Designing a minibinder against an Amphi-Trp domain protein

The target is an Amphi-Trp domain-containing protein from Pseudonocardiaceae, or possibly one domain of it.

Target sequence: MTEQEFTELVHEVAHEEAPRLFAIVEEYGERESVRVAGYGVAFEDRAEVSGVEGGFRLSSRSPETARALFELSSRSAGTRRAHLVWLDR

Starting binder, 93 residues: HSYRVRVGEARMRVSIERRGNRLRIVVRAVKQVGDDILRVVIDMRVVFAPDGGGPPIDVHIIEESDGDNEDELLELALDALQVVLDVLNVYSQ

Predicted starting complex, target first:
């Protein structure tokens, strides 16, 4: 196997096994303003999320559970709802 | 310190451990839907900063169901999350 062939293999494996990237976006007011609260990656059977303001990490089986936690935890700060936005195509 | 609580038809065990500036809250929730058993475990670990910076929070959530009960499992997870947040509020004041 040539070095070029091996480099191509490395890239293929990385893309083939990549988790899905998503954001959790909090909505304030009724469609008035938004803020990204966190970013995460979704594997086949788990999701890992980091809060954008630092110090917060969450692991769950479902990205929807992570969305729900962000929504519940920010309700007192005025969040109307939280959105799960997939960033990969 | 641990105790039991009921939220609707769900039964939950809450475990709280405080060691210095570290707090661990574990909620284990169980609910039966028909013949299926739904389980949610939430393990929250908080490190309170001595210099007043925001605390690191690490949350691990495990959801399990015997059957196809996605809506009910999410509901159980939300109920358990609210319990965890209520406990955190008590210890953060």
């Amino acid at each position: 196997m040539t070095e070029q062939e091996f480099t191509e293999l490395v890239h293929e494996v990385a893309h083939e096994e990549a988790p899905r990237l998503f954001a959790i976006v909090e909505e304030y007011g009724e469609r008035e303003s938004v803020r990204v609260a966190g970013y995460g990656v979704a594997f086949e059977d788990r999701a890992e999320v980091s809060g954008v303001e630092g110090g917060f990490r969450l692991s769950s089986r479902s990205p929807e559970t992570a969305r729900a936690l962000f929504e519940l935890s920010s309700r007192s700060a005025g969040t109307r709802r939280a959105h799960l936005v997939w960033l990969d195509r | 310190h641990s105790y039991r609580v009921r939220v609707g038809e769900a039964r939950m065990r809450v475990s709280i451990e405080r060691r210095g500036n570290r707090l661990r809250i574990v909620v284990r929730a169980v609910k039966q839907v028909g013949d299926d058993i739904l389980r949610v475990v939430i393990d929250m670990r908080v490190v309170f900063a001595p210099d007043g910076g925001g605390p690191p929070i690490d949350v691990h959530i495990i959801e399990e169901s015997d059957g196809d009960n996605e809506d009910e499992l999410l509901e159980l997870a939300l109920d358990a999350l609210q319990v965890v947040l209520d406990v955190l509020n008590v210890y953060s004041q």

The site comprises a target strand, Phe56 to Ser60, its flanking loops, and a helical face running from Glu64 to Ser73. The binder's fifth strand pairs with the target strand through backbone hydrogen bonds, while its first helix rests against the target helix. Every structure and outcome here is computed, and none is measured.

Each candidate carries mutations in the parent sequence, the best binder so far, and replaces it only by scoring above it. Residues belong to the binder unless marked as the target's.

What happens when p.Ile61Val shortens a side chain on the pairing strand?

Prediction: The candidate scores level with the parent sequence, which stays. Valine keeps the backbone bond to target Ser59 and the contact with target Ser60, but loses target Thr65. New contacts from Leu74 and Leu78 to the target helix may compensate.

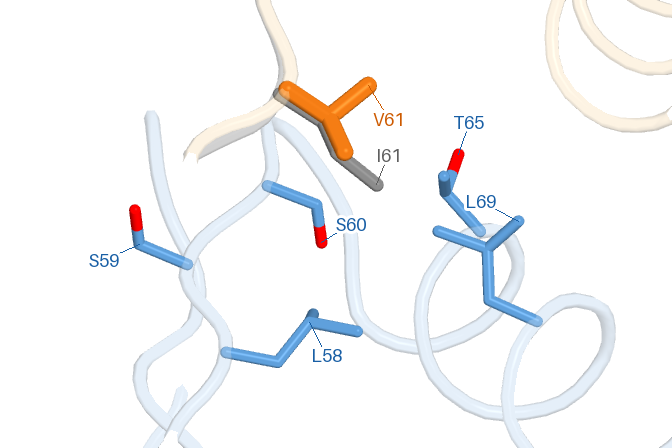
The p.Ile61Val mutation, old side chain gray and new orange, with target Leu58, Ser59, Ser60, Thr65 and Leu69 in blue. The close-ups each come from a single predicted structure, whose polar contacts are dashed; the text follows the consensus of the predictions, so the two can differ.

How does that strand take the rings of p.Ile57Tyr + p.Ile61His?

Prediction: This pair scores below the parent sequence. Ile57 originally lies against target Phe56, and Ile61 against target Ser60 and Thr65. Larger, more polar side chains may fit poorly there, but the candidate cannot be placed reliably, and neither mutation is tested alone.

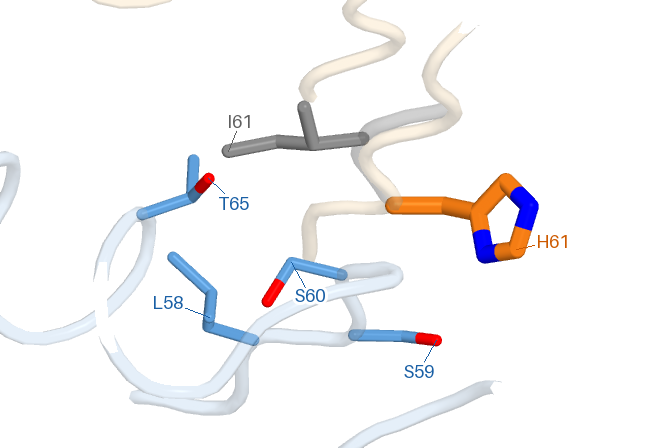
The p.Ile61His mutation, laid onto the earlier pose, with target Leu58, Ser59, Ser60 and Thr65.

What if p.Glu63Lys reverses a charge farther along the strand?

Prediction: It scores far below the parent sequence. Glu63 hydrogen-bonds to target Thr65 and the backbone of target Arg61. A lysine side chain cannot accept hydrogen bonds, a plausible cause, although no dependable bound arrangement emerges to confirm it.

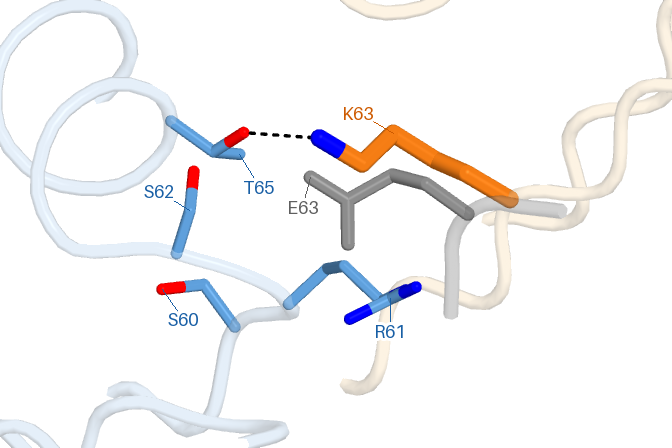
A view of p.Glu63Lys with target Ser60, Arg61, Ser62 and Thr65.

How does p.Ile57Phe + p.Leu85His fare, changing strand and helix together?

Prediction: The result scores below the parent sequence. Leu85 normally meets target Leu72 and Ser73, where histidine offers less nonpolar surface, and Phe57 might crowd target Phe56. With the binder's placement uncertain, either could be responsible.

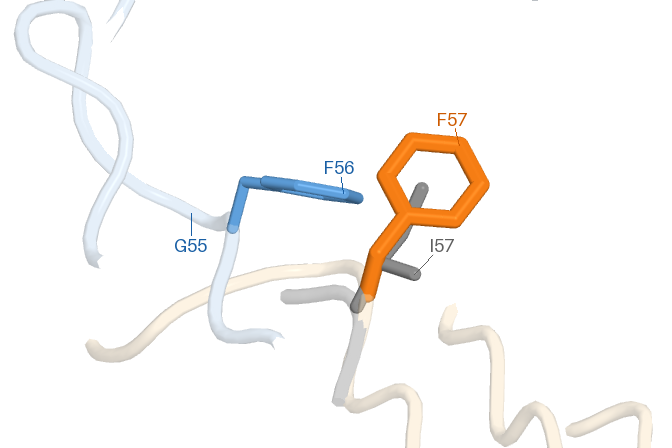
The p.Ile57Phe mutation beside target Gly55 and Phe56.

What does p.Pro56Asp do near the start of the strand?

Prediction: It scores above the parent sequence, and Asp56 is carried forward. Proline rests on target Gly55, whereas aspartate only grazes it, so the contacts do not explain the gain. Removing proline's ring may let the backbone settle more easily into a strand.

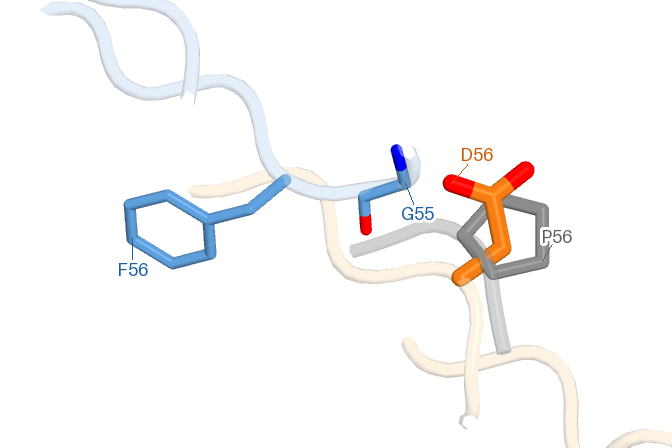
A close-up of p.Pro56Asp with target Gly55 and Phe56.

What follows when p.Leu74Arg + p.Leu85Asn makes the helix more polar?

Prediction: The candidate scores below the parent sequence. Arg74 turns a contact with target Glu64 into a salt bridge, but approaches the like charge of target Arg67. Asn85 keeps target Ser73 and loses target Leu72. The binder shifts, taking Ile57 and Val59 off target Phe56. These costs may outweigh the new charge pair.

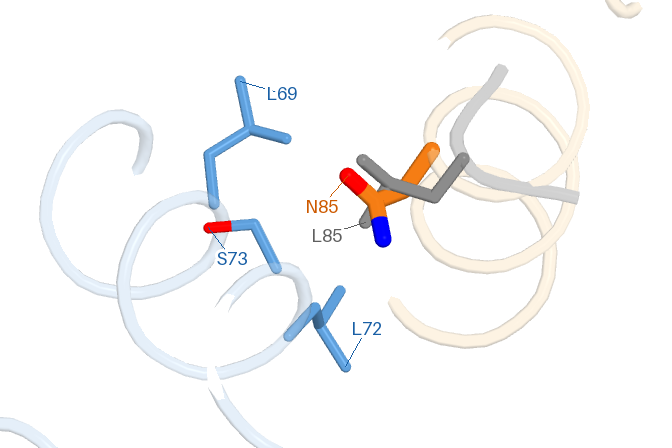
The p.Leu85Asn mutation with target Leu69, Leu72 and Ser73.

And p.Val59Ala, in the middle of the strand?

Prediction: Alanine scores below valine. The backbone bonds to target Arg57 and Ser59 survive, but the contacts with target Phe56, Leu58 and Leu69 disappear. A methyl group is apparently too short to reach this hydrophobic cluster, and strand pairing does not make up for it.

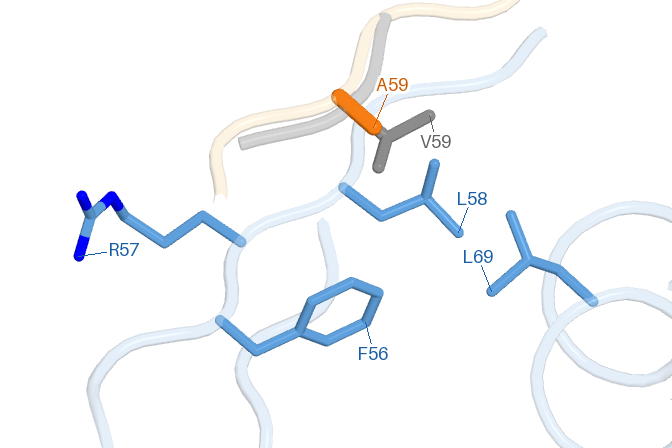
A view of p.Val59Ala with target Phe56, Arg57, Leu58 and Leu69.

Where does the strand pair p.Asp56Ser + p.Ile61His land?

Prediction: It scores below the parent sequence. Ser56 only brushes target Arg57. His61 hydrogen-bonds to target Thr65 but gives up isoleucine's packing and its backbone bond to target Ser59. The binder shifts, and Ile57 and Val59 lose backbone bonds too. Both candidates bearing His61 fall short, suggesting a poor fit, though neither isolates it.

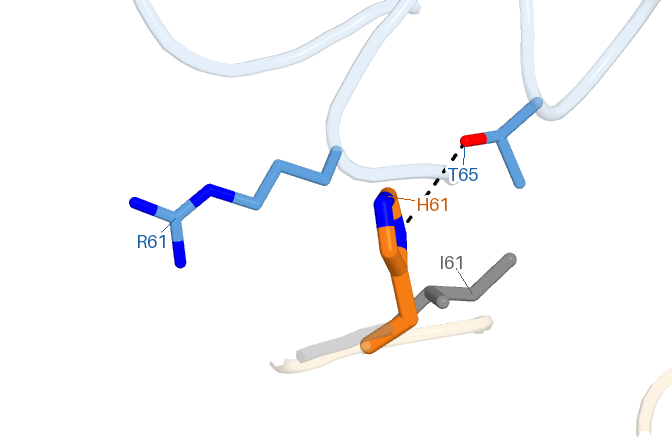
The p.Ile61His mutation with target Arg61 and Thr65, the old binder laid onto the new pose.

What about a short, neutral, polar side chain, with p.Glu63Thr?

Prediction: Threonine scores far below glutamate. The hydrogen bonds to target Arg61 and Thr65 vanish, leaving a faint touch on that arginine, and Val59 loses target Phe56. Together with the lysine result, this suggests that the position needs both reach and a good hydrogen-bond acceptor.

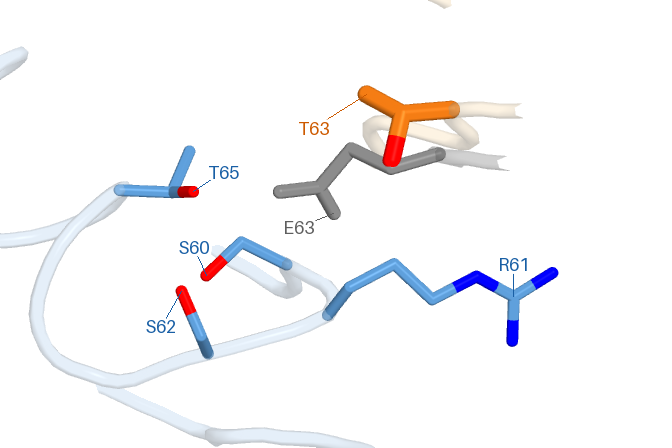
A close-up of p.Glu63Thr with target Ser60, Arg61, Ser62 and Thr65.

What comes of trimming strand and helix with p.Ile61Val + p.Leu78Val?

Prediction: The pair scores above the parent sequence, and both valines are kept. Val61 loses target Leu58 but retains target Ser59, Ser60 and Thr65. Val78 only skims target Ala68 and Leu72, where leucine rested on that alanine. The earlier neutral result for Val61 points tentatively to Val78 or the combination, but the contacts offer no clear reason.

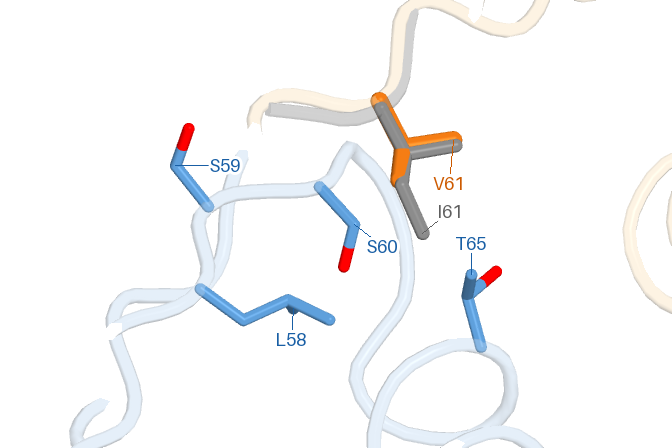
The p.Ile61Val mutation with target Leu58, Ser59, Ser60 and Thr65.

How does the strand respond to the polar pair p.Ile57Asn + p.Val61Ser?

Prediction: This candidate scores below the parent sequence. Both positions keep their backbone bonds, and Asn57 still meets target Phe56. However, Ser61 loses target Thr65, Glu63 loses its hydrogen bond to that threonine, and Leu85 leaves target Leu69 and Ser73. Nonpolar strand residues may help seat other parts of the interface.

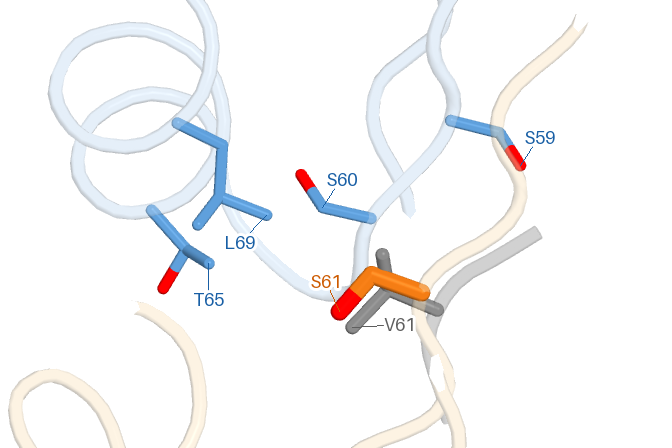
A view of p.Val61Ser with target Ser59, Ser60, Thr65 and Leu69.

What if p.Asp58Phe + p.Glu70Tyr swaps acids for aromatics on strand and helix?

Prediction: The candidate scores about the same, and the parent sequence stands. Phe58 still lies against target Arg57, without the salt bridge. Tyr70 loses the bridge to target Arg61 and finds no lasting partner. These bridges seem dispensable, although added Glu63 contacts with target Ser62 and Thr65 may mask a cost.

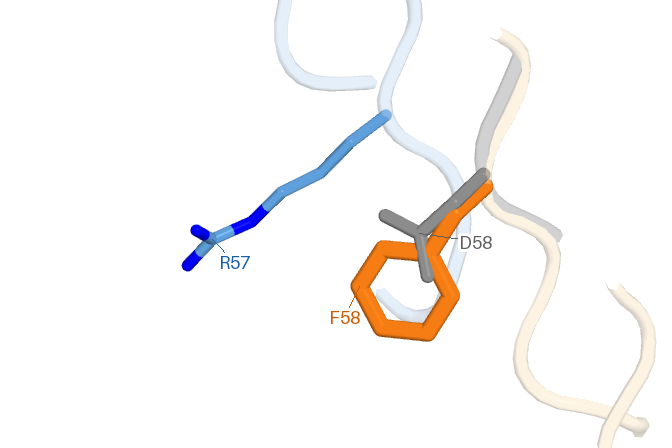
The p.Asp58Phe mutation beside target Arg57.

What does a more hydrophobic strand bring, with p.Asp56Leu + p.Val61Ile?

Prediction: It scores on a par with the parent sequence, so neither mutation is kept. Leu56 settles against target Gly55, which aspartate only brushes, and Ile61 regains target Leu58. Added contact need not improve a design, and position 56 appears not to require a charge.

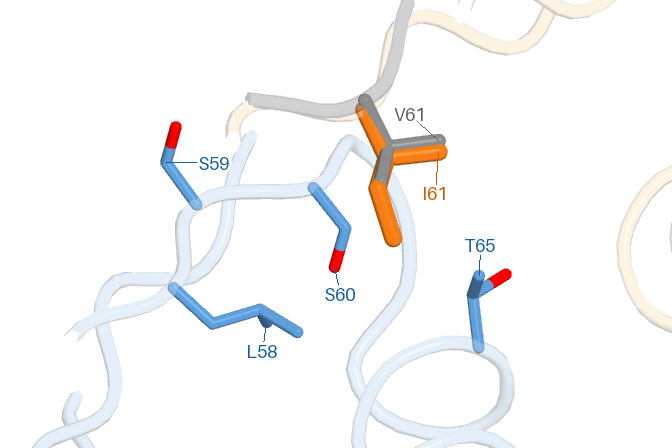
A close-up of p.Val61Ile with target Leu58, Ser59, Ser60 and Thr65.

How about p.Pro55Asn + p.Val59Ile, in a loop and the strand that follows it?

Prediction: The two designs score about evenly, leaving the parent sequence unchanged. Asn55, like proline, scarcely reaches target Gly55. Ile59 keeps valine's contacts and adds target Leu69. Unlike alanine, either branched side chain seems large enough for the hydrophobic cluster.

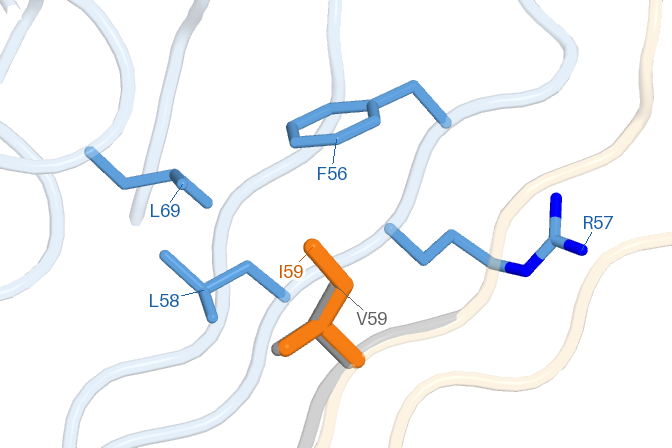
The p.Val59Ile mutation with target Phe56, Arg57, Leu58 and Leu69.

What happens when p.Gly54Lys + p.Leu81Phe enlarges residues in that loop and the helix?

Prediction: The candidate scores above the parent sequence and replaces it. Where glycine has no steady partner, Lys54 hydrogen-bonds to the backbone of target Glu53 and Gly54. Phe81 spans target Leu69 and Leu72, while the parent's leucine reaches only the former. Leu74 also gains target Thr65 and Ala68, though Val61 and Leu85 shed some contact. The loop bonds, the broader nonpolar surface or both may account for the gain.

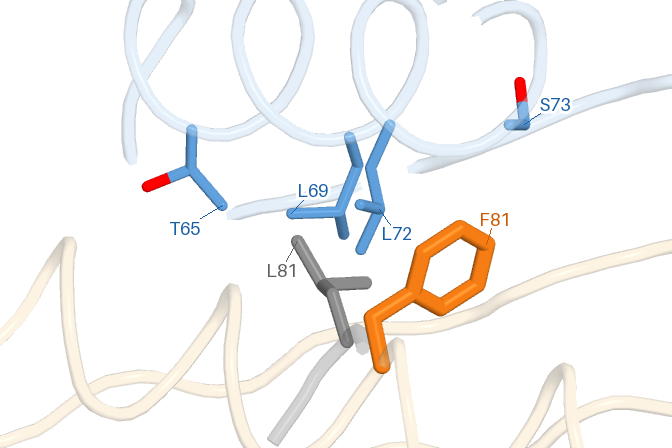
A view of p.Leu81Phe with target Thr65, Leu69, Leu72 and Ser73.

And what of p.Ile62Phe + p.Phe81Pro, on strand and helix?

Prediction: This pair scores far below the parent sequence. Phe62 loses isoleucine's slight touch on target Arg61. Pro81 keeps target Leu69 but loses target Leu72, and Leu74 leaves target Ala68. Proline lacks the amide hydrogen that helical bonding uses, making it the likelier cause, though it is not tested alone.

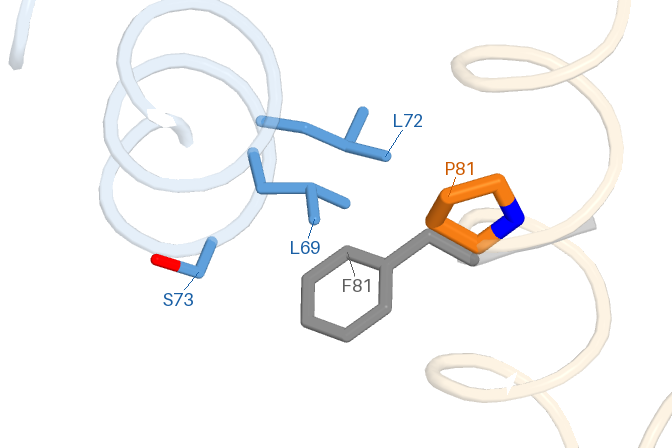
The p.Phe81Pro mutation with target Leu69, Leu72 and Ser73.

The best design overall carries p.Gly54Lys + p.Pro56Asp + p.Ile61Val + p.Leu78Val + p.Leu81Phe. It scores far above the start, and its interface is predicted with confidence.

Final sequence: HSYRVRVGEARMRVSIERRGNRLRIVVRAVKQVGDDILRVVIDMRVVFAPDGGKPDIDVHVIEESDGDNEDELLELAVDAFQVVLDVLNVYSQ

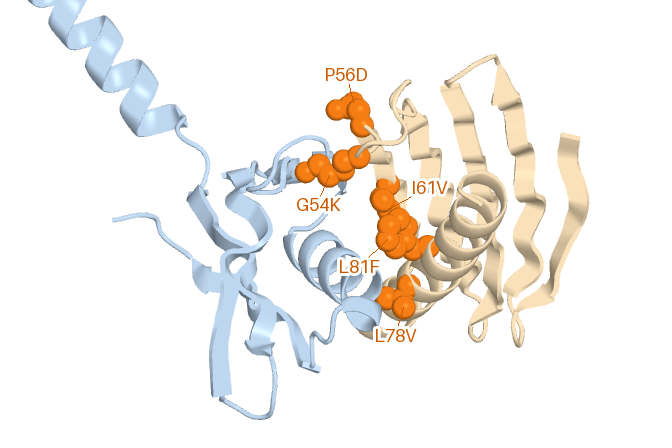
The final complex, target pale blue and binder pale orange, with side chains that differ from the start as orange spheres.

What, then, does this target want? The predictions favor a binder strand whose positions 57, 59 and 61 pair with the backbone of target Gly55, Arg57 and Ser59 and carry branched nonpolar side chains: isoleucine at 57, and valine or isoleucine at 59 and 61. Most clearly, they favor glutamate at 63, hydrogen-bonded to target Arg61 and Thr65.

Against the target helix, they favor nonpolar Leu74, Phe81 and Leu85, with a smaller valine at 78, and in the loop Lys54, though all this evidence comes from paired mutations. The salt bridges from positions 56, 58 and 70 look negotiable. The predictions argue against proline at 56, alanine at 59, and lysine or threonine at 63. Less directly, they argue against proline at 81, rings or polar groups at 57 and 61, and polar replacements at 74 and 85.